Scientist: Which surface of the target does this nanobody cover?

Colleague: A mostly helical patch on the chromosome partitioning protein ParB from Alphaproteobacteria, where acidic and hydrophobic side chains sit together. All structures and outcomes here are computed, with no measurements behind them.

Scientist: The target is: MARNEPVQIHEISVDEIYVPAPRRKTLKDAKVEELAEDILENGQLRPIQVRLGKDRYVLIEGYHRLQACMSLGEKIIEAYIVQAKKF

The starting binder, numbered sequentially rather than by antibody convention, is: QVQLVESGGGLVQAGGSLRLSCGASGTIFGLFAMGWYRQASGKQRELVASIFRIGITLYADSVKGRFTISRDNAKNTVYLQMNSLKPEDTAVYYCKAVFVSRRRLERYWGQGTQVTVSS

Here is the predicted structure of the unmutated complex.
Amino acid sequence: MARNEPVQIHEISVDEIYVPAPRRKTLKDAKVEELAEDILENGQLRPIQVRLGKDRYVLIEGYHRLQACMSLGEKIIEAYIVQAKKF
Amino acid sequence: QVQLVESGGGLVQAGGSLRLSCGASGTIFGLFAMGWYRQASGKQRELVASIFRIGITLYADSVKGRFTISRDNAKNTVYLQMNSLKPEDTAVYYCKAVFVSRRRLERYWGQGTQVTVSS
Repeated sequence: MARNEPVQIHEISVDEIYVPAPRRKTLKDAKVEELAEDILENGQLRPIQVRLGKDRYVLIEGYHRLQACMSLGEKIIEAYIVQAKKF
Repeated sequence: QVQLVESGGGLVQAGGSLRLSCGASGTIFGLFAMGWYRQASGKQRELVASIFRIGITLYADSVKGRFTISRDNAKNTVYLQMNSLKPEDTAVYYCKAVFVSRRRLERYWGQGTQVTVSS
């Protein structure tokens, strides 16, 4: 069935990800530090979610993970690329 | 080892301004974030503002629009411009720096600088 297609994990550049302004207001530094330590110990266990935008990816979910990776100096992050459904 | 030196605290009337500085020295690799926390008498230390490695800033709700954090990467110095100060901003302000070393975050704190805002 088409609904059971494997979800592919993509490695995308953090520089290509736009974070909407409302999302930015939810950032908590303690959570970013906690996730950074988890990433250092265990790697990135959960991809973020992005969608295609006009000229960059747009963050859907995983802002604290994205910020943790970027603050660790990572240039690449694992993501699911989701698409908005059209009728 | 990272050493943090804070300056700029003092006594100011309500509505006034102060600028705090914090310089990081020593062996400096893997910067993750720098920022300011404060602790009022009898209260827990709380975040005031942080600036992450890539320049993203974070502010406590109580200081948004009044305080501005900035960083001079060439000097490993973070600043906190505090405008429109209120008596409730009275606290000891601590500089914090976070570095990545040997796959761990290492956190360093300054000694603190007193900020007192009078009515």

Each mutant swaps binder residues in the template, the best design so far, and is compared with it. What about isoleucine 56 to valine with leucine 58 to valine?

Colleague: Ile56 touches target Gln67, and Leu58 spans target Leu27, Lys28 and Asp29. The mutant is superior by the score and becomes the template. The valines keep those partners except Lys28, and binder Ser50 gains a hydrogen bond to Asp29. Smaller side chains may allow a closer fit.

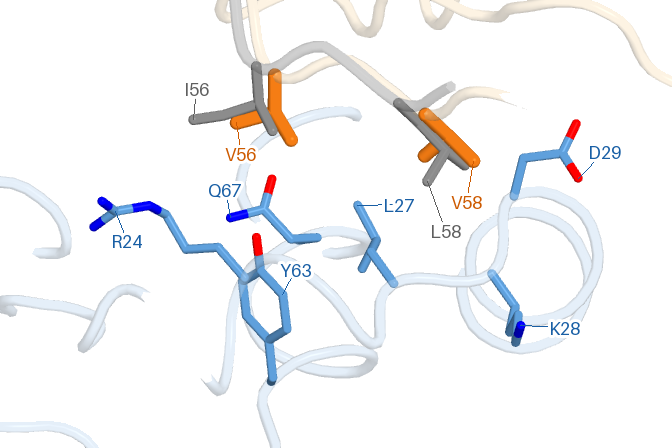
Leucine 58 and isoleucine 56 to valine near target Leu27, Asp29 and Gln67, with old side chains gray, new ones orange and target residues blue. Each close-up shows one of several predicted models, with close polar atoms joined by dashes; the text goes by what most predictions agree on, which may be fewer bonds.

Scientist: Valine 58 to leucine, with valine 100 to glycine?

Colleague: Val58 meets target Leu27 and Asp29; Val100 meets target Leu40 and Leu72. Predicted affinity is far lower. No reliable pose emerges, perhaps because glycine leaves those leucines uncovered.

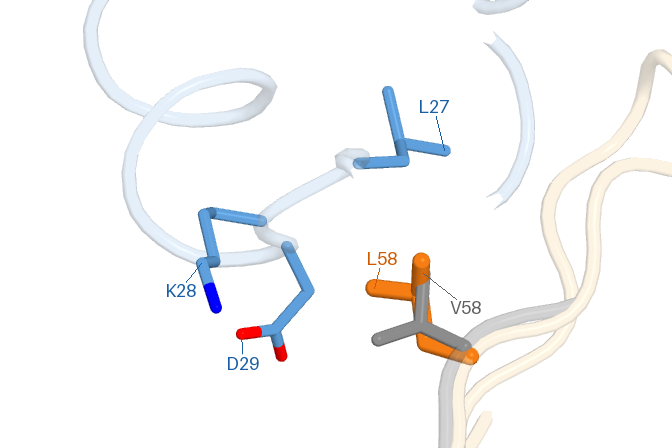
Valine 58 to leucine, overlaid on the template's pose near target Leu27, Lys28 and Asp29.

Scientist: Phenylalanine 29 to serine and serine 101 to arginine?

Colleague: Neither original residue consistently touches ParB. The pair is predicted to stabilize the complex and is carried forward. The replacements find no steady partners either, so contacts don't explain the gain.

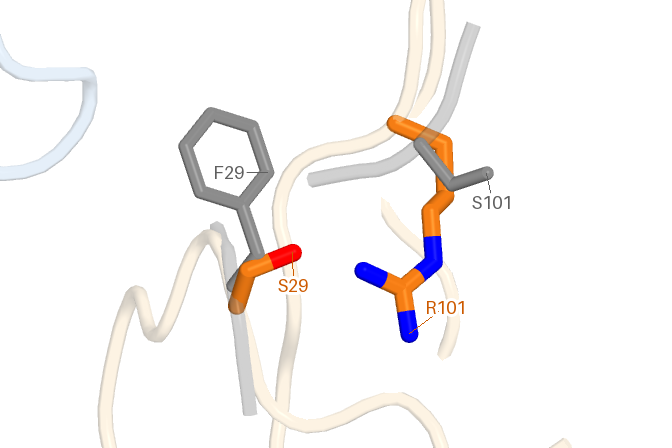
Phenylalanine 29 to serine and serine 101 to arginine, with no target residue nearby.

Scientist: How about valine 56 to serine and leucine 105 to proline?

Colleague: Val56 rests on target Gln67, and Leu105 on target Glu33, Glu37 and Leu40. By the model, this mutant is much less likely to bind. Its placement is uncertain; proline may distort the CDR3 loop.

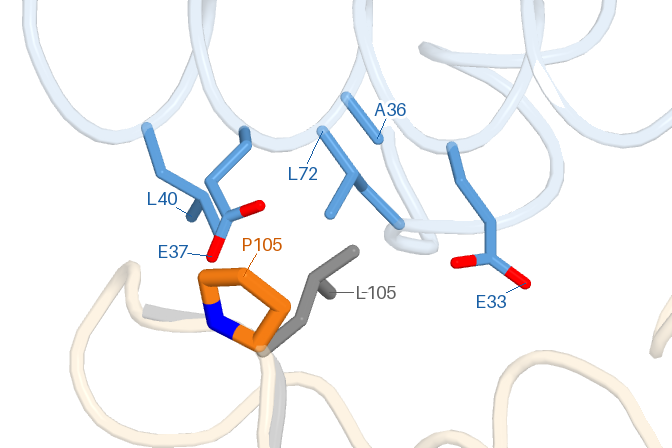
Leucine 105 to proline, overlaid on the template's pose near target Glu33, Glu37 and Leu40.

Scientist: Valine 56 to isoleucine and valine 100 to proline?

Colleague: Here the valines touch target Gln67 and Leu72, respectively. Predicted affinity is essentially unchanged, so the template stays. Ile56 only grazes ParB, while Pro100 contacts target Leu40 and Leu72, plausibly standing in for valine's compact hydrocarbon.

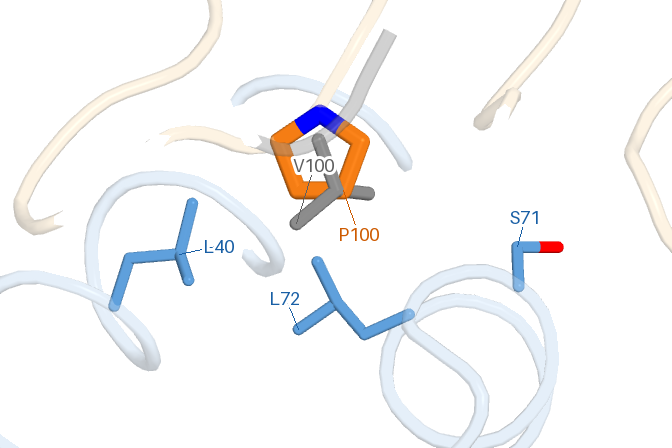
Valine 100 to proline beside target Leu40, Ser71 and Leu72.

Scientist: What of phenylalanine 32 to tryptophan with arginine 104 to leucine?

Colleague: Phe32 nestles among target Val32, Glu33, Ala36, Ser71 and Leu72; Arg104 grazes target Leu40. The mutant is far inferior by the score. Trp32 keeps those partners and hydrogen-bonds to Ser71's backbone, but several CDR2 contacts disappear. The bigger ring may nudge the binder aside.

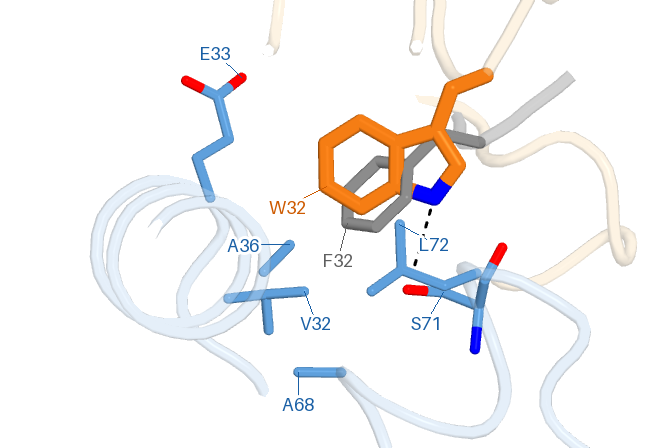
Phenylalanine 32 to tryptophan among target Val32, Ala36, Ser71 and Leu72.

Scientist: Lysine 96 to glutamate and valine 100 to isoleucine?

Colleague: Lys96 forms a salt bridge with target Glu33, and Val100 touches target Leu72. These swaps are predicted to destabilize the complex greatly. No dependable pose results; Glu96 would probably repel Glu33.

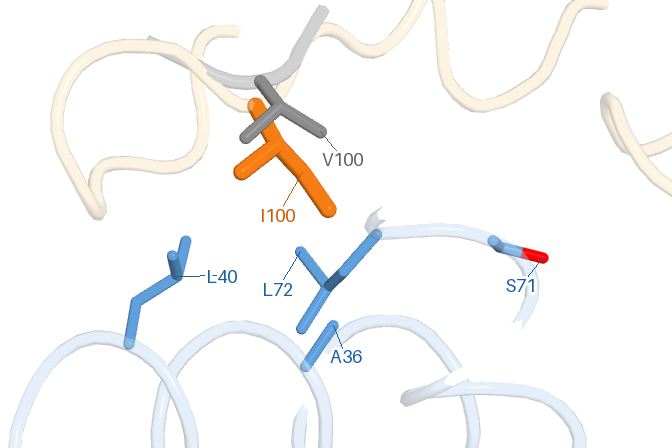
Valine 100 to isoleucine, overlaid on the template's pose near target Leu40 and Leu72.

Scientist: Alanine 33 to serine with isoleucine 54 to glycine?

Colleague: Ala33 has no steady partner, and Ile54 lies against target Met70. Predicted affinity is higher, making this the template. Ser33 brushes target Glu33, Gly54 gives up Met70, and binder Phe52 reaches target Gln67. Glycine's flexibility may let CDR2 settle, though neither swap is tested alone.

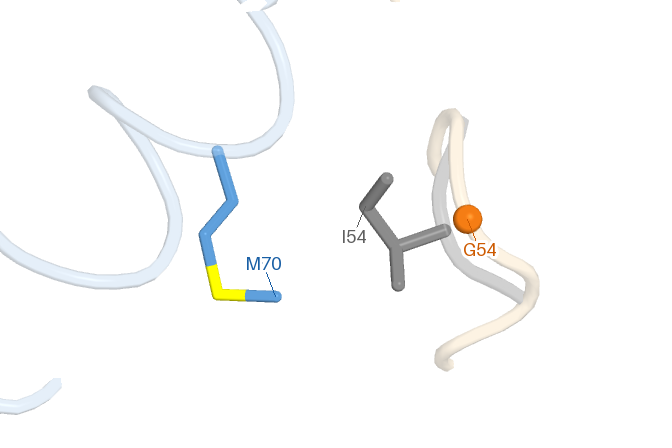
Isoleucine 54 to glycine beside target Met70.

Scientist: Valine 100 to threonine and leucine 105 to arginine?

Colleague: Both originals touch target Leu40, with Val100 also on Leu72 and Leu105 on Glu33 and Glu37. Binding becomes far less likely, by the model. The pose is unresolved; polar replacements may suit the target's leucines poorly, despite the acids nearby.

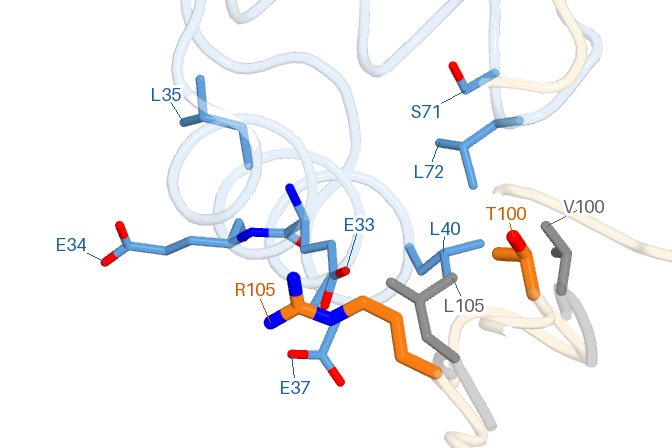
Leucine 105 to arginine and valine 100 to threonine, overlaid on the template's pose near target Glu37, Leu40 and Leu72.

Scientist: And phenylalanine 32 to isoleucine with valine 58 to leucine?

Colleague: Phe32 fills its pocket around target Ala36, and Val58 touches target Leu27. By the score, this is much inferior. Ile32 merely skims target Leu72, Leu58 meets target Asp29, and binder Ser50 loses its hydrogen bond there. Isoleucine probably underfills the pocket.

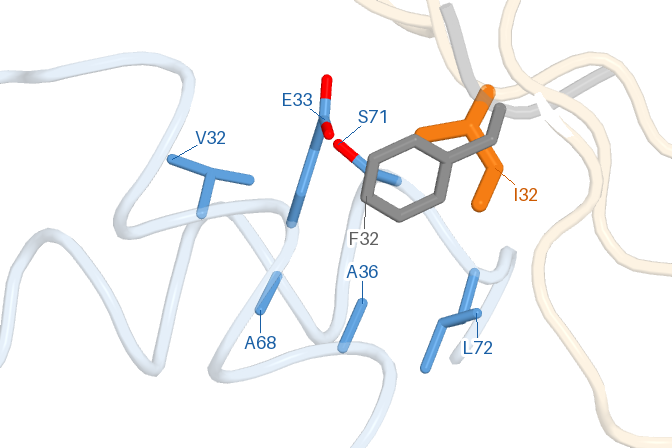
Phenylalanine 32 to isoleucine near target Val32, Ala36 and Leu72.

Scientist: Arginine 102 to serine and arginine 104 to valine?

Colleague: Both arginines just brush target Leu40. The mutant is about level by the score, and the template stands. The replacements touch Leu40 just as lightly, suggesting these positions are peripheral.

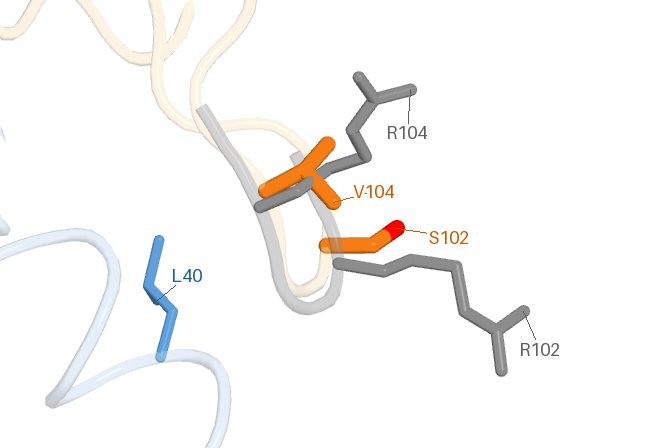
Arginine 104 to valine and arginine 102 to serine near target Leu40.

Scientist: What about lysine 96 to arginine with valine 100 to proline?

Colleague: Lys96 pairs with target Glu33; Val100 covers target Leu40 and Leu72. Predicted affinity is much lower. Arg96 bridges to both Glu33 and Glu37, but Pro100 misses Leu72. Proline was tolerated earlier, so the bulkier arginine may be shifting the fit.

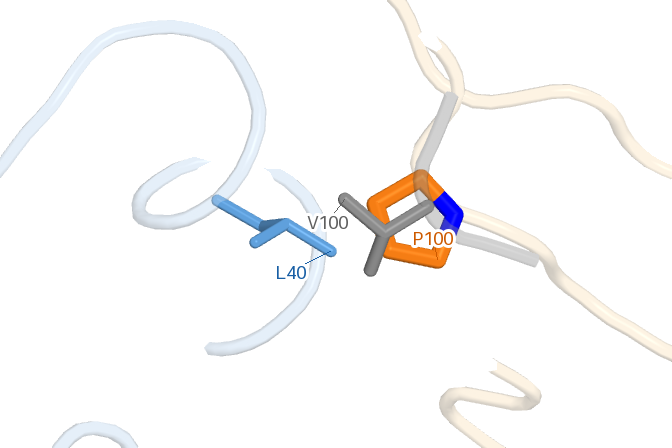
Valine 100 to proline near target Leu40, with the template overlaid on the mutant's pose.

Scientist: Arginine 53 to glutamine and arginine 107 to tryptophan?

Colleague: Arg53 touches target Ser71, while Arg107 forms salt bridges with target Glu33 and Glu37. Strong destabilization is predicted. Gln53 keeps Ser71 and adds a backbone hydrogen bond to target Gln67; Trp107 simply leans on Glu33. Lost charge pairing is the likely cost.

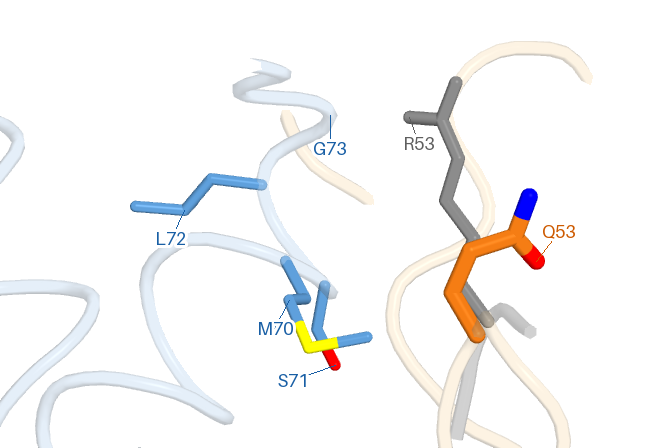
Arginine 53 to glutamine near target Met70, Ser71 and Leu72.

Scientist: Phenylalanine 32 to valine with arginine 53 to glutamate?

Colleague: Phe32 occupies its pocket, sharing target Ser71 with Arg53. The model makes this mutant far less likely to bind. The pose changes, with binder Val32 on target Leu40 and Glu53 lacking a steady partner, possibly because the aromatic anchor is gone.

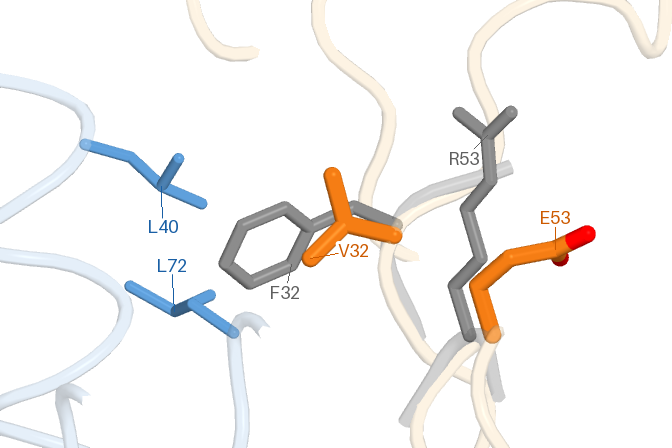
Phenylalanine 32 to valine and arginine 53 to glutamate, with target Leu40 and Leu72 and the template overlaid on the mutant's pose.

Scientist: Leucine 31 to lysine and phenylalanine 32 to tryptophan?

Colleague: Leu31 skims target Ser71, at the edge of Phe32's pocket. The result is greatly inferior by the score. No clear pose forms; crowding by tryptophan may contribute.

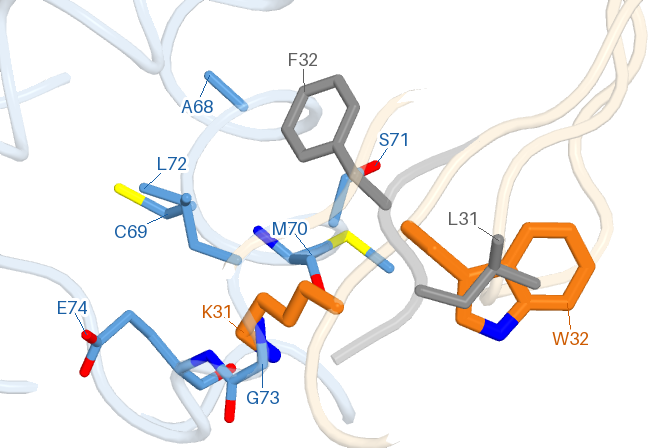
Phenylalanine 32 to tryptophan and leucine 31 to lysine, overlaid on the template's pose near target Ser71 and Leu72.

Scientist: How about valine 98 to histidine and arginine 107 to valine?

Colleague: Val98 lightly touches target Glu33, and Arg107 pairs with Glu33 and Glu37. Predicted affinity falls sharply. The binder cannot be placed reliably, plausibly because valine cannot form those salt bridges.

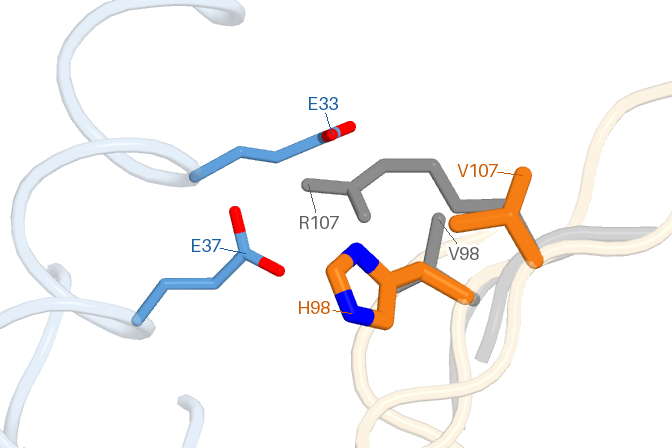
Arginine 107 to valine and valine 98 to histidine, overlaid on the template's pose near target Glu33 and Glu37.

Scientist: Phenylalanine 32 to tryptophan with leucine 105 to isoleucine?

Colleague: Phe32 sits in its pocket, and Leu105 lies across target Glu33, Glu37 and Leu40. Together the swaps are expected to destabilize the complex severely. There is no trustworthy pose. Tryptophan again looks too large, though branching near the backbone at 105 could also matter.

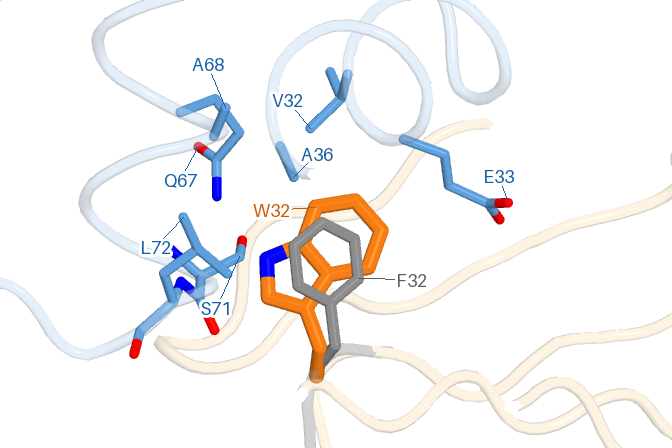
Phenylalanine 32 to tryptophan, overlaid on the template's pose near target Val32, Ala36 and Leu72.

Scientist: Phenylalanine 32 to tyrosine and serine 50 to phenylalanine?

Colleague: Phe32's pocket partners include target Glu33, and Ser50 hydrogen-bonds to target Asp29. Modelled affinity is far lower. Tyr32 hydrogen-bonds to target Val32's backbone but loses Glu33, while Phe50 presses against Asp29. Covering that acid while removing its polar partner may be costly, as may the added hydroxyl's bulk.

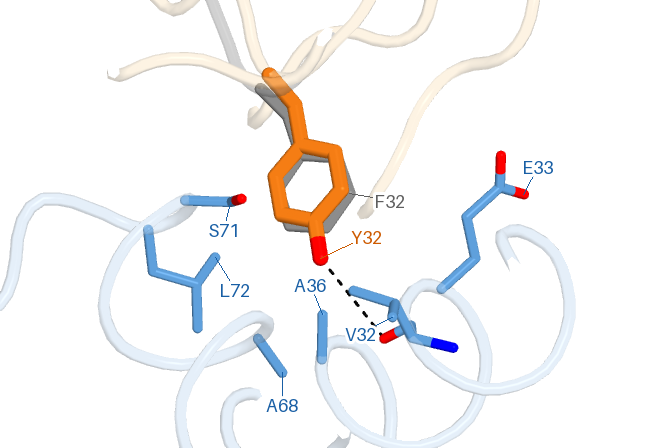
Phenylalanine 32 to tyrosine among target Val32, Glu33, Ala36 and Leu72.

Scientist: Which design is best overall?

Colleague: The template carrying Ser29, Ser33, Gly54, Val56, Val58 and Arg101. It is far superior to the start by the score, with a confidently predicted interface: QVQLVESGGGLVQAGGSLRLSCGASGTISGLFSMGWYRQASGKQRELVASIFRGGVTVYADSVKGRFTISRDNAKNTVYLQMNSLKPEDTAVYYCKAVFVRRRRLERYWGQGTQVTVSS

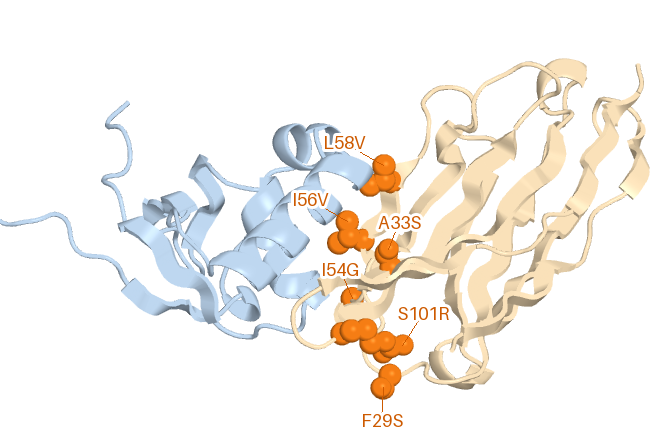
The whole final complex, with ParB pale blue, the binder pale orange and side chains differing from the start as orange spheres.

Scientist: So what does this target want from a binder?

Colleague: The predictions favor phenylalanine at binder position 32, among target Val32, Ala36 and Leu72, with nonpolar Val100 and Leu105 covering target Leu40. They favor positive Lys96 and Arg107 facing the target's Glu33 and Glu37 patch, and hydrogen bonds from binder Tyr37 and Ser50 to target Asp29. In CDR2, they favor small residues at 54, 56 and 58, alongside Phe52 spanning target Leu27 to Gln67.

They disfavor resizing Phe32, removing or reversing those positive charges, and putting proline at 105 or polar residues over the target's leucines. An extra hydrogen bond or salt bridge does not guarantee a better prediction. Because the swaps come in pairs, each single-position preference remains an inference.